Designing an antibody Fv against a Rhizobium PAS domain-containing protein

How does an antibody cover a surface where leucine, methionine and alanine lie beside charged side chains and exposed backbone? Burying nonpolar atoms generally helps, but polar groups stripped of water need new partners. That is the problem posed by this site on a PAS domain-containing protein from Rhizobium. All structures and binding effects here are computed, and none was measured in an experiment.

Target sequence: MPDAAEAEIFTCSLADNALYADTAVARLFGLDPKETLLGMSPAAYLARVHAEDRANVAGLWMKAVADGLPYSGIYRVIGAAGAVRHVIAHGRCFRDRAGTPAHYAGIVYPWEGQFQLYAEEDVGRQPRLQ

Starting Fv: VH: QVQLVQSGAEVKKPGSSVKVSCKASGGRFRNDEFSWVRQAPGQGLEWMGSILPYEGETNYAQKFQGRVTITADESTSTAYMELSSLRSEDTAVYYCARIQIFNFAHWGQGTLVTVSS VL: DIQMTQSPSSVSASVGDRVTITCRASQGVLLLLNWYQQKPGKAPKLLIYAAKLLQSGVPSRFSGSGSGTDFTLTISSLQPEDFATYYCQQSLSPDTFGQGTKVEIK

Predicted complex (target, then binder):
Amino acid sequence: MPDAAEAEIFTCSLADNALYADTAVARLFGLDPKETLLGMSPAAYLARVHAEDRANVAGLWMKAVADGLPYSGIYRVIGAAGAVRHVIAHGRCFRDRAGTPAHYAGIVYPWEGQFQLYAEEDVGRQPRLQ
Amino acid sequence: QVQLVQSGAEVKKPGSSVKVSCKASGGRFRNDEFSWVRQAPGQGLEWMGSILPYEGETNYAQKFQGRVTITADESTSTAYMELSSLRSEDTAVYYCARIQIFNFAHWGQGTLVTVSS
Amino acid sequence: DIQMTQSPSSVSASVGDRVTITCRASQGVLLLLNWYQQKPGKAPKLLIYAAKLLQSGVPSRFSGSGSGTDFTLTISSLQPEDFATYYCQQSLSPDTFGQGTKVEIK
């Protein structure tokens, strides 16, 4: 049973270019939770994404910002000791009343890979569970 | 508000080096990413490289690999770009910019570097 | 690197004209495409990000469209302050700019 105190949430203020992540997300990305709780640029998180997945993750996230549709993707992250781990992320960008992208919120947690996926090269794409 | 203030214009001889500074205020310097972009007279914009001060991680454009060094000093909230082995074609205005959601929304005022014998 | 090609290189136009500038990427860049305006002696100013999103404080006569490899910046009714050079920029990897399009008064 997941512990309710172990939420794996993040929020991003687009105007401030600040992404706030809880301790669980910070641990997944190998980042200092004192810094993630106070906000870091999205670039700091992207730098912890595996180099082969960075472009696709950045592109899919920007698409979610631009069209306001839900983002979902599986990608690899580099933990503090250099350990590579698959994560799954879900999120959405919210707009202000003028239609301007304002806040992005989401969750990210370990992806165990127990389900059959169509192709391993789809890492960083929306998951298709079967 | 984020503000980026760059060091003043410089005149350099071929073969020397230049180090341009970019002092950031109104932001989270350690946690922001900064890029350097140059523009030769009458020419377009050319990305040179970037730094993320939190990890000290840098990326350099292939054209400048081996000649450019980008650094950051957290105690002064200042990013630096050093370009070595200067040639006349390195005469340009050098800008720093803060990366925001994969774009350059905040720019320094630019630093003219003139390389002449 | 991803090469960005703008066209035209320059445009002569009158106040009130509709101006269209195109930008083509040598490979797909998704929506990681930005547009900047630059006036002489000034730093570039961000106009459009994510191909189509208007930066805060930018007039609504500016719009962007496209995805993948083909992108367009449109000024619906040119104003005197819009005479400038415009650049597209992809941020997929590594950052590259188009060569610029100068919009001049006719």

H: and L: mark the binder's heavy and light chains, and unprefixed residues belong to the target. Numbering is sequential along each chain. Each variant is built from and compared with the baseline, the best design so far.

Variant 1. L:Leu32→Arg, in CDR-L1, is predicted to be strongly deleterious. The leucine rests against Ala58, Gly59 and Met62 on a target helix, whereas arginine keeps only Met62. Heavy-chain hydrogen bonds to Leu14, Asn17 and Glu35 also disappear. A charge is probably hard to accommodate on this nonpolar patch.

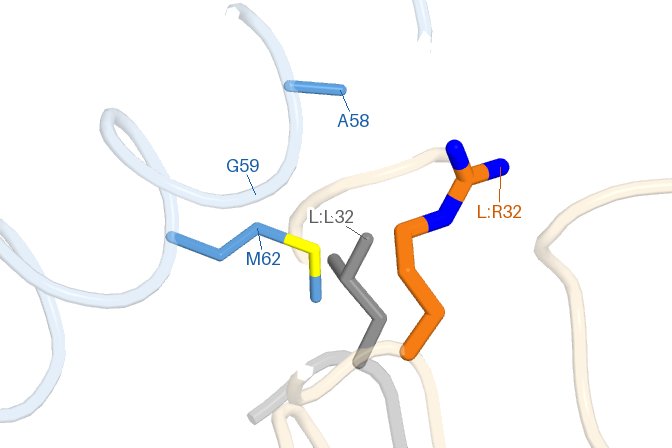
L:Leu32→Arg beside Ala58, Gly59 and Met62, with the old side chain in gray, the new one in orange and target residues in blue. In every panel, a dashed line is a polar contact in that particular model; the text follows the consensus of the predictions, so the two can differ.

Variant 2. H:Asp32→Asn, in CDR-H1, is predicted to be neutral. The aspartate only grazes Asn17 and Ser41, while the uncharged amide forms a hydrogen bond to Asn17. That bond may simply repay the cost of displacing water, and the substitution is not kept.

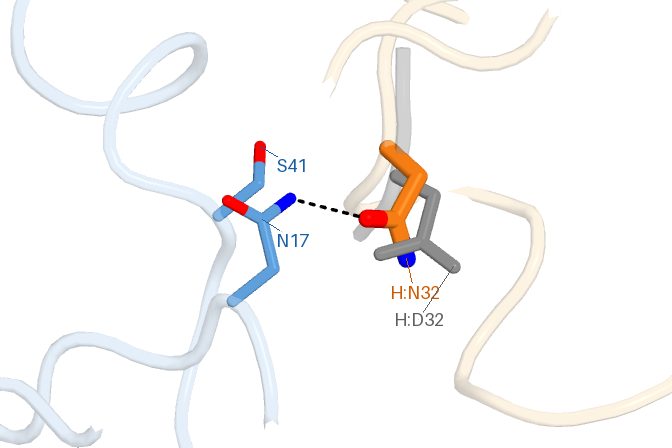
H:Asp32→Asn with target residues Asn17 and Ser41.

Variant 3. In CDR-L2, L:Leu53→Met is computed to be unfavorable. Leucine touches Val65, Ala66 and Pro101, and methionine lets go of Val65. Both are hydrophobic, so the branched shape of leucine seems to fit better than a flexible, unbranched chain.

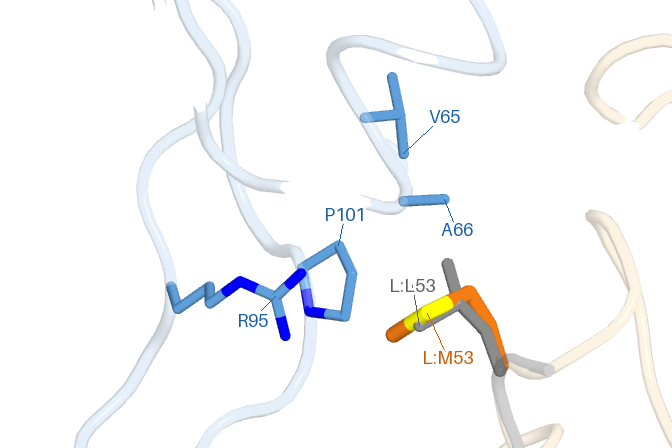
L:Leu53→Met near Val65, Ala66, Arg95 and Pro101.

Variant 4. L:Leu31→Gln + L:Tyr49→Leu + L:Leu53→Tyr is computed to be highly unfavorable. L:Gln31 loses the leucine's contact with Lys63, framework residue L:Leu49 loses a faint touch on Pro101, and L:Tyr53 retains only Ala66. The Fv shifts, and H:Asn31 gives up hydrogen bonds to Glu35, Gly39 and Ser41. Poorer light-chain packing may unsettle the whole pose, though no single substitution can be blamed.

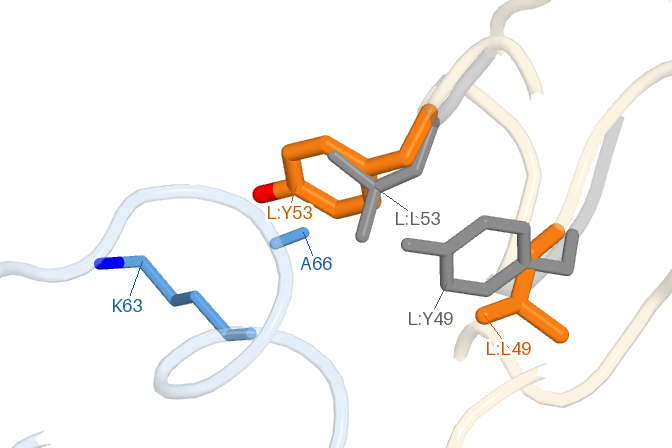
L:Leu53→Tyr + L:Tyr49→Leu near Lys63 and Ala66, with the old binder overlaid on the new pose.

Variant 5. For H:Asn31→Arg + H:Tyr54→Phe + L:Leu32→Trp, the predicted effect is strongly deleterious. H:Arg31 trades a hydrogen bond to Glu35 for one to the Leu38 backbone. In CDR-H2, H:Phe54 lacks tyrosine's hydroxyl and loses the bond to the Asp32 backbone, moving from Leu31 and Asp32 toward Glu35. L:Trp32 covers the same residues as leucine, but CDR-H3 sheds contacts with Asn17, Leu46 and Met62, perhaps through crowding.

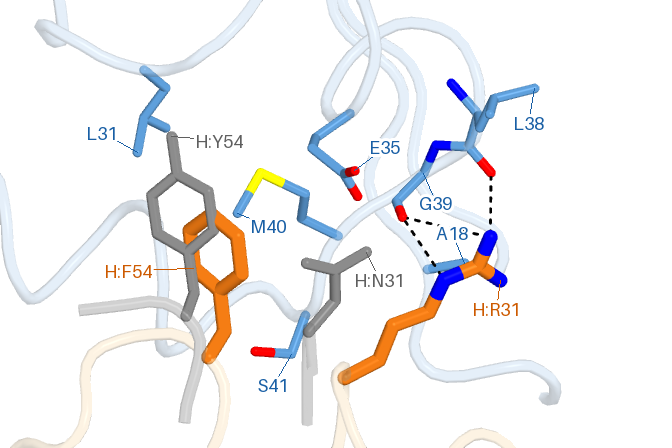
H:Asn31→Arg + H:Tyr54→Phe with Leu31, Glu35 and Leu38 through Ser41.

Variant 6. H:Glu55→Tyr + H:Gln100→Asn + H:Ile101→Phe is predicted to be beneficial and becomes the baseline. In CDR-H2, a salt bridge to Arg48 gives way to a tyrosine that lies against Leu31, Ala44, Ala47 and Arg48 and hydrogen-bonds to the Ala44 backbone. In CDR-H3, H:Phe101 keeps isoleucine's contacts with Leu14, Asn17 and Met62 and adds Pro42 and Val65. The shorter H:Asn100 stays on Asn17 but loses bonds to the Leu14 and Ala15 backbone. Broader aromatic burial plausibly outweighs the polar losses, although the individual contributions cannot be separated.

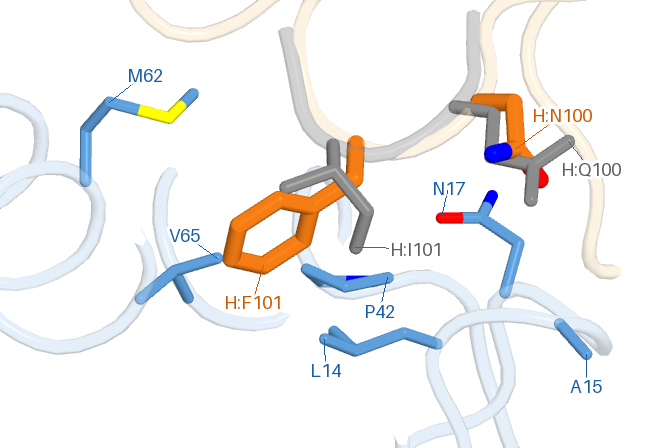
H:Ile101→Phe + H:Gln100→Asn among Leu14, Ala15, Asn17, Pro42, Met62 and Val65.

Variant 7. Together, H:Leu52→Gln + H:Tyr54→Met + H:Asn100→Met are computed to be unfavorable. H:Gln52 meets Ala44 instead of Ala43, H:Met54 keeps Glu35 and Met40, and H:Met100 adds Ala15. The cost may lie with their neighbors: H:Glu33 leaves Ala43, and the hydrogen bonds from H:Asn31 to Glu35 and from H:Tyr55 to Ala44 break.

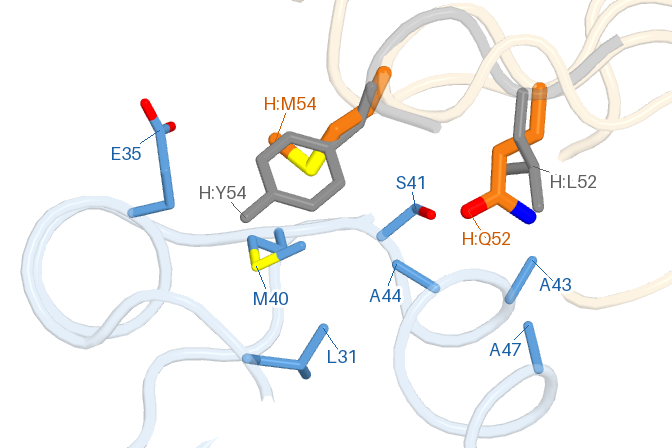
H:Tyr54→Met + H:Leu52→Gln around Glu35, Met40, Ala43 and Ala44.

Variant 8. H:Asn31→Ala, in CDR-H1, is computed to be favorable and is carried forward. Alanine gives up the side-chain hydrogen bond to Glu35, yet preserves the Met40 contact and the backbone hydrogen bonds with Ser41. H:Arg28 now reaches Leu38 and H:Tyr54 reaches Leu31, while H:Arg98 loses its bond to Asp16. The backbone appears to do the main work here, and a small side chain may let nearby residues settle closer.

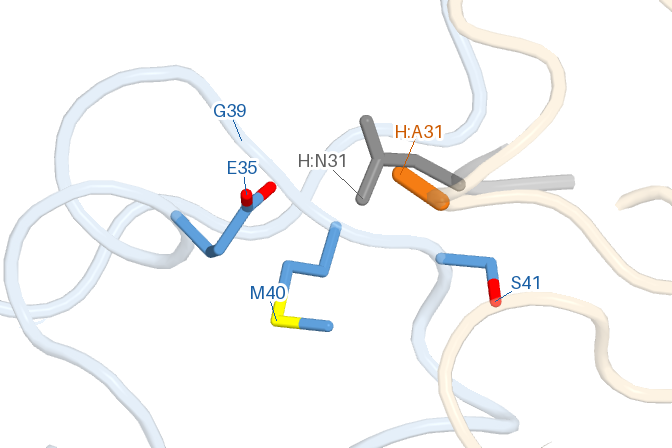
H:Asn31→Ala beside Glu35, Gly39, Met40 and Ser41.

Variant 9. At the same position, H:Ala31→Thr is predicted to be neutral, so alanine stays. Threonine makes the same contacts with Met40 and Ser41, consistent with a mainly backbone role. Elsewhere, H:Leu52 picks up Ala44 as H:Arg28 releases Leu38.

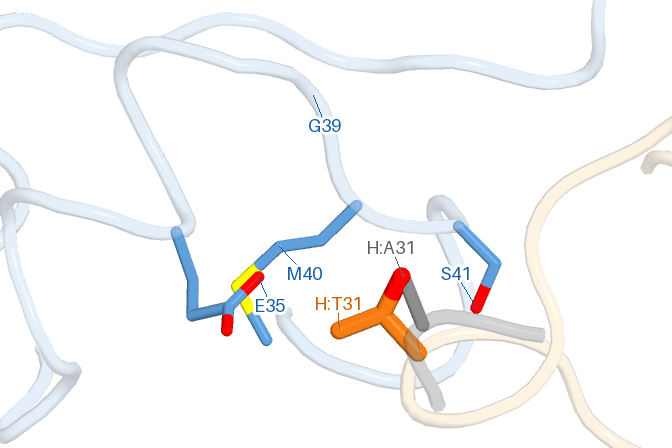
H:Ala31→Thr beside Glu35, Gly39, Met40 and Ser41.

Variant 10. H:Arg98→Ser + L:Leu32→Arg + L:Leu92→Phe is predicted to be deleterious. Serine removes only marginal CDR-H3 contacts with Asp16 and Asn17. L:Arg32 again abandons Ala58, and in CDR-L3 the phenylalanine merely brushes Ala55, where leucine sat firmly. Given variant 1, the new arginine is a likely contributor.

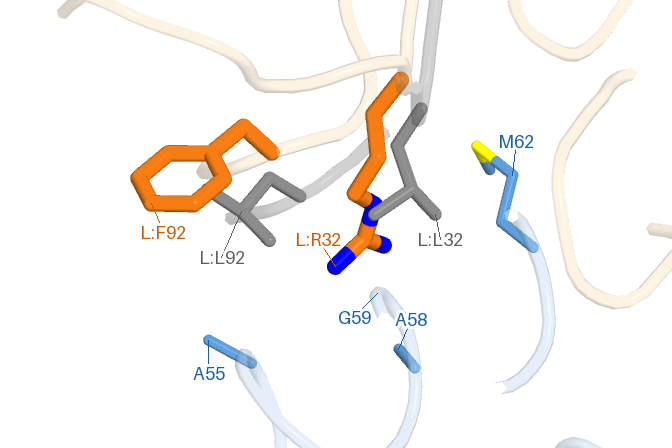
L:Leu32→Arg + L:Leu92→Phe along Ala55, Ala58, Gly59 and Met62.

Variant 11. The computed effect of H:Arg98→Lys is neutral, leaving the baseline unchanged. Arginine skims Asp16 and Asn17, and lysine skims only Asn17. With the charge preserved and so little contact at stake, there is probably little to gain or lose.

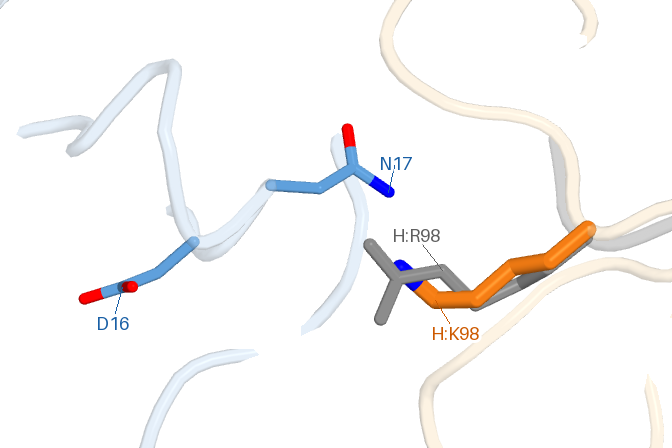
H:Arg98→Lys near Asp16 and Asn17.

Variant 12. H:Arg28→Tyr + L:Tyr49→Trp + L:Ala50→Val is computed to be very unfavorable. In the baseline's CDR-H1, H:Arg28 forms a salt bridge with Glu35, leans on Leu38 and bonds to the Gly39 backbone. Tyrosine engages only Glu35, with a hydrogen bond but no charge pairing. L:Trp49 makes glancing contacts, L:Val50 meets Met62 as alanine did, and H:Phe101 leaves Val65 while gaining Cys12 and closer contact with Asn17. Both the lost charge and the added light-chain bulk could matter.

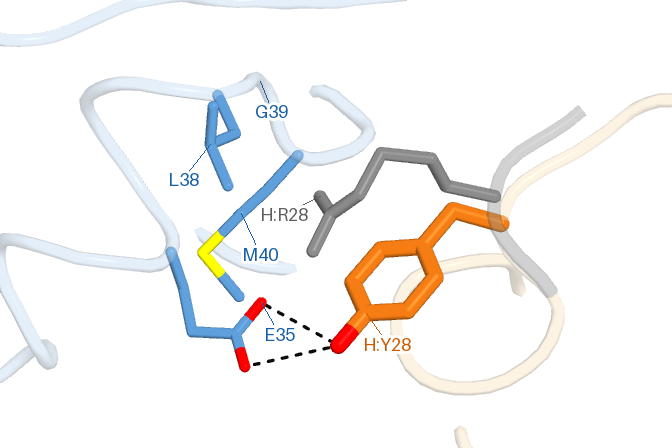
H:Arg28→Tyr with Glu35, Leu38, Gly39 and Met40.

Variant 13. With H:Arg98→Gln + H:Asn100→Tyr + L:Leu30→Ile, the prediction is deleterious. H:Tyr100 adds packing and backbone hydrogen bonds at Leu14 and Ala15, H:Gln98 remains peripheral, and L:Ile30 keeps the contact with Gly59. The interface looks richer, so the contacts do not explain this result.

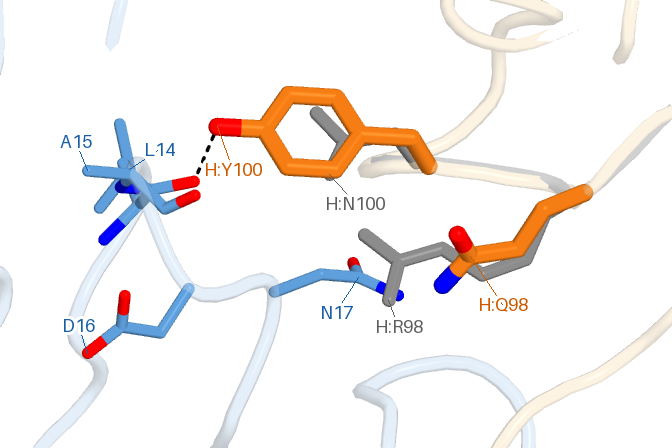
H:Asn100→Tyr + H:Arg98→Gln beside Leu14, Ala15, Asp16 and Asn17.

Variant 14. L:Leu31→Trp, in CDR-L1, is predicted to be neutral and is not retained. Leucine touches only Lys63, while the indole also spreads over Met62 and Ala66. There seems to be room for a large ring, but the extra coverage brings no computed advantage.

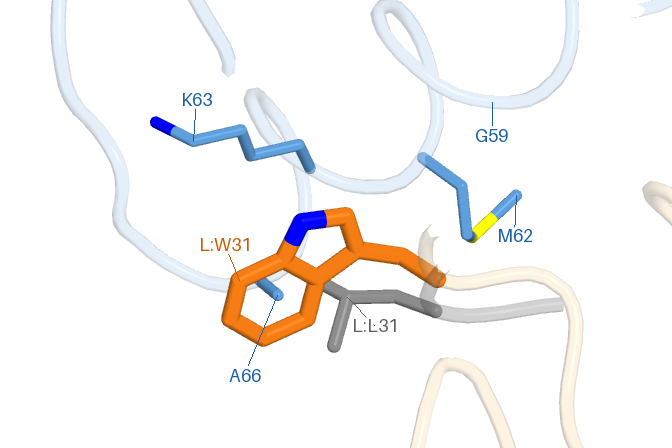
L:Leu31→Trp near Gly59, Met62, Lys63 and Ala66.

Variant 15. H:Arg28→Tyr + H:Tyr54→Arg + L:Leu31→Val is predicted to be severely deleterious. H:Tyr28 leaves Glu35 for Ala18 and the Leu38 backbone. H:Arg54 forms its own salt bridge to Glu35 but forfeits the ring's contacts with Leu31, Asp32 and Met40, while L:Val31 adds Met62. H:Ala31 detaches from Met40 and Ser41, suggesting that a relocated salt bridge cannot make up for disrupted loop packing and backbone pairing.

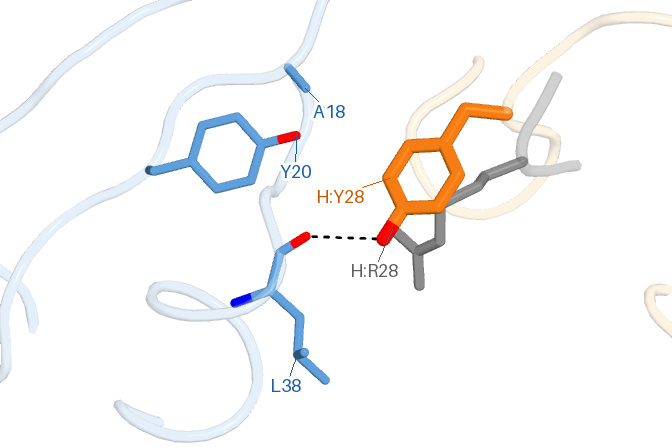
H:Arg28→Tyr near Ala18, Tyr20 and Leu38, with the old binder overlaid on the new pose.

Variant 16. The combination H:Tyr54→Ser + H:Phe101→Tyr + L:Leu32→Phe is computed to be strongly unfavorable. Serine loses Leu31, Asp32 and Glu35 and scarcely reaches Met40. H:Tyr101 keeps most of phenylalanine's contacts and bonds to the Trp61 backbone, but brings a hydroxyl into nonpolar surroundings. L:Phe32 adds Gly59, while L:Leu31 and L:Leu92 lose Lys63 and Ala55, respectively. Lost ring packing, hydroxyl burial and crowding are all possible causes.

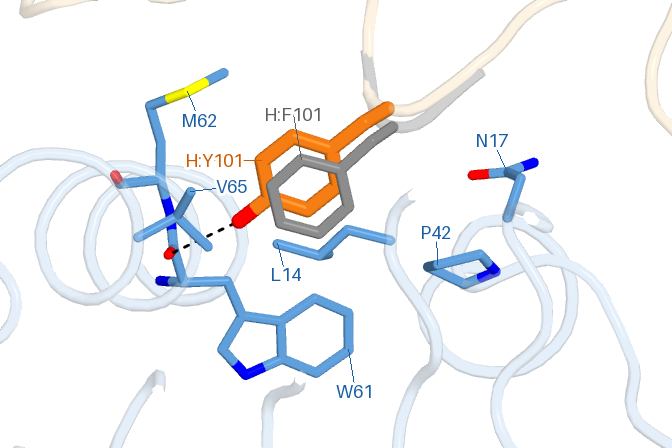
H:Phe101→Tyr among Leu14, Asn17, Pro42, Trp61, Met62 and Val65.

Variant 17. In CDR-H1, H:Arg30→Tyr is predicted to be neutral, and the baseline stands. Tyrosine still lies against Glu35 but cannot keep arginine's salt bridge, while H:Tyr54 gains packing with Asp32. This charge may be dispensable because H:Arg28 already pairs with Glu35.

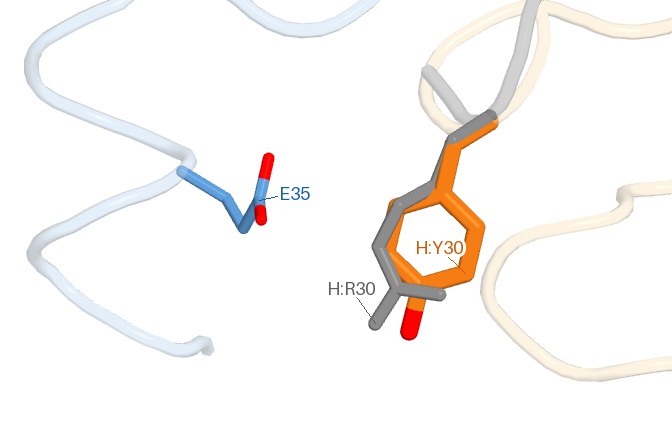
H:Arg30→Tyr beside Glu35.

The best design overall is variant 8, which carries H:Asn31→Ala + H:Glu55→Tyr + H:Gln100→Asn + H:Ile101→Phe and an unchanged light chain. It is computed to be far more favorable than the starting Fv, and its interface is predicted with confidence.

Final Fv: VH: QVQLVQSGAEVKKPGSSVKVSCKASGGRFRADEFSWVRQAPGQGLEWMGSILPYYGETNYAQKFQGRVTITADESTSTAYMELSSLRSEDTAVYYCARINFFNFAHWGQGTLVTVSS VL: DIQMTQSPSSVSASVGDRVTITCRASQGVLLLLNWYQQKPGKAPKLLIYAAKLLQSGVPSRFSGSGSGTDFTLTISSLQPEDFATYYCQQSLSPDTFGQGTKVEIK

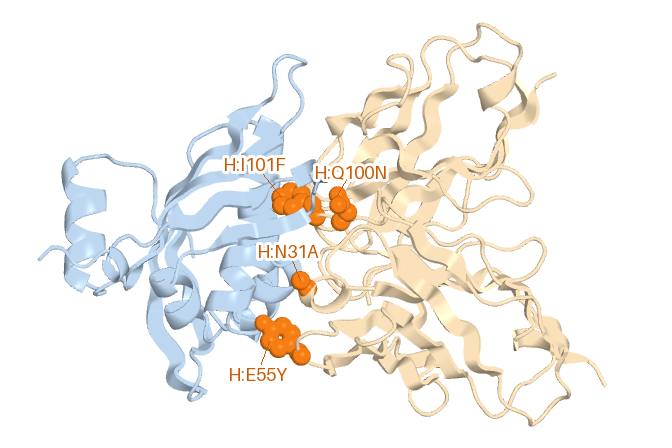
The final complex, with the target in pale blue, the binder in pale orange and side chains that differ from the start as orange spheres.

For this target, the predictions favor an aromatic center. H:Phe101 and H:Phe102 together cover the nonpolar surface formed by Leu14, Pro42, Leu46, Ala58, Trp61, Met62 and Val65. Beside them, H:Tyr54 and H:Tyr55 combine ring packing with hydrogen bonds to the target backbone. Every variant replacing H:Tyr54 is unfavorable, though each also carries other substitutions.

Along the polar edge, they favor a small residue at H:31, alanine or threonine, whose backbone pairs with Ser41, much as the CDR-H3 backbone holds Asn17. Arginine at H:28 appears worth keeping opposite Glu35, on the evidence of combined substitutions, whereas H:30 tolerates tyrosine and H:98 tolerates lysine.

On the light chain, they favor leucines at L:32 and L:53 against the helix from Ala58 to Ala66, with room for tryptophan at L:31. The things to avoid are arginine at L:32, replacements at L:53 that give up Val65, and the assumption that an added contact or hydrogen bond must improve predicted binding.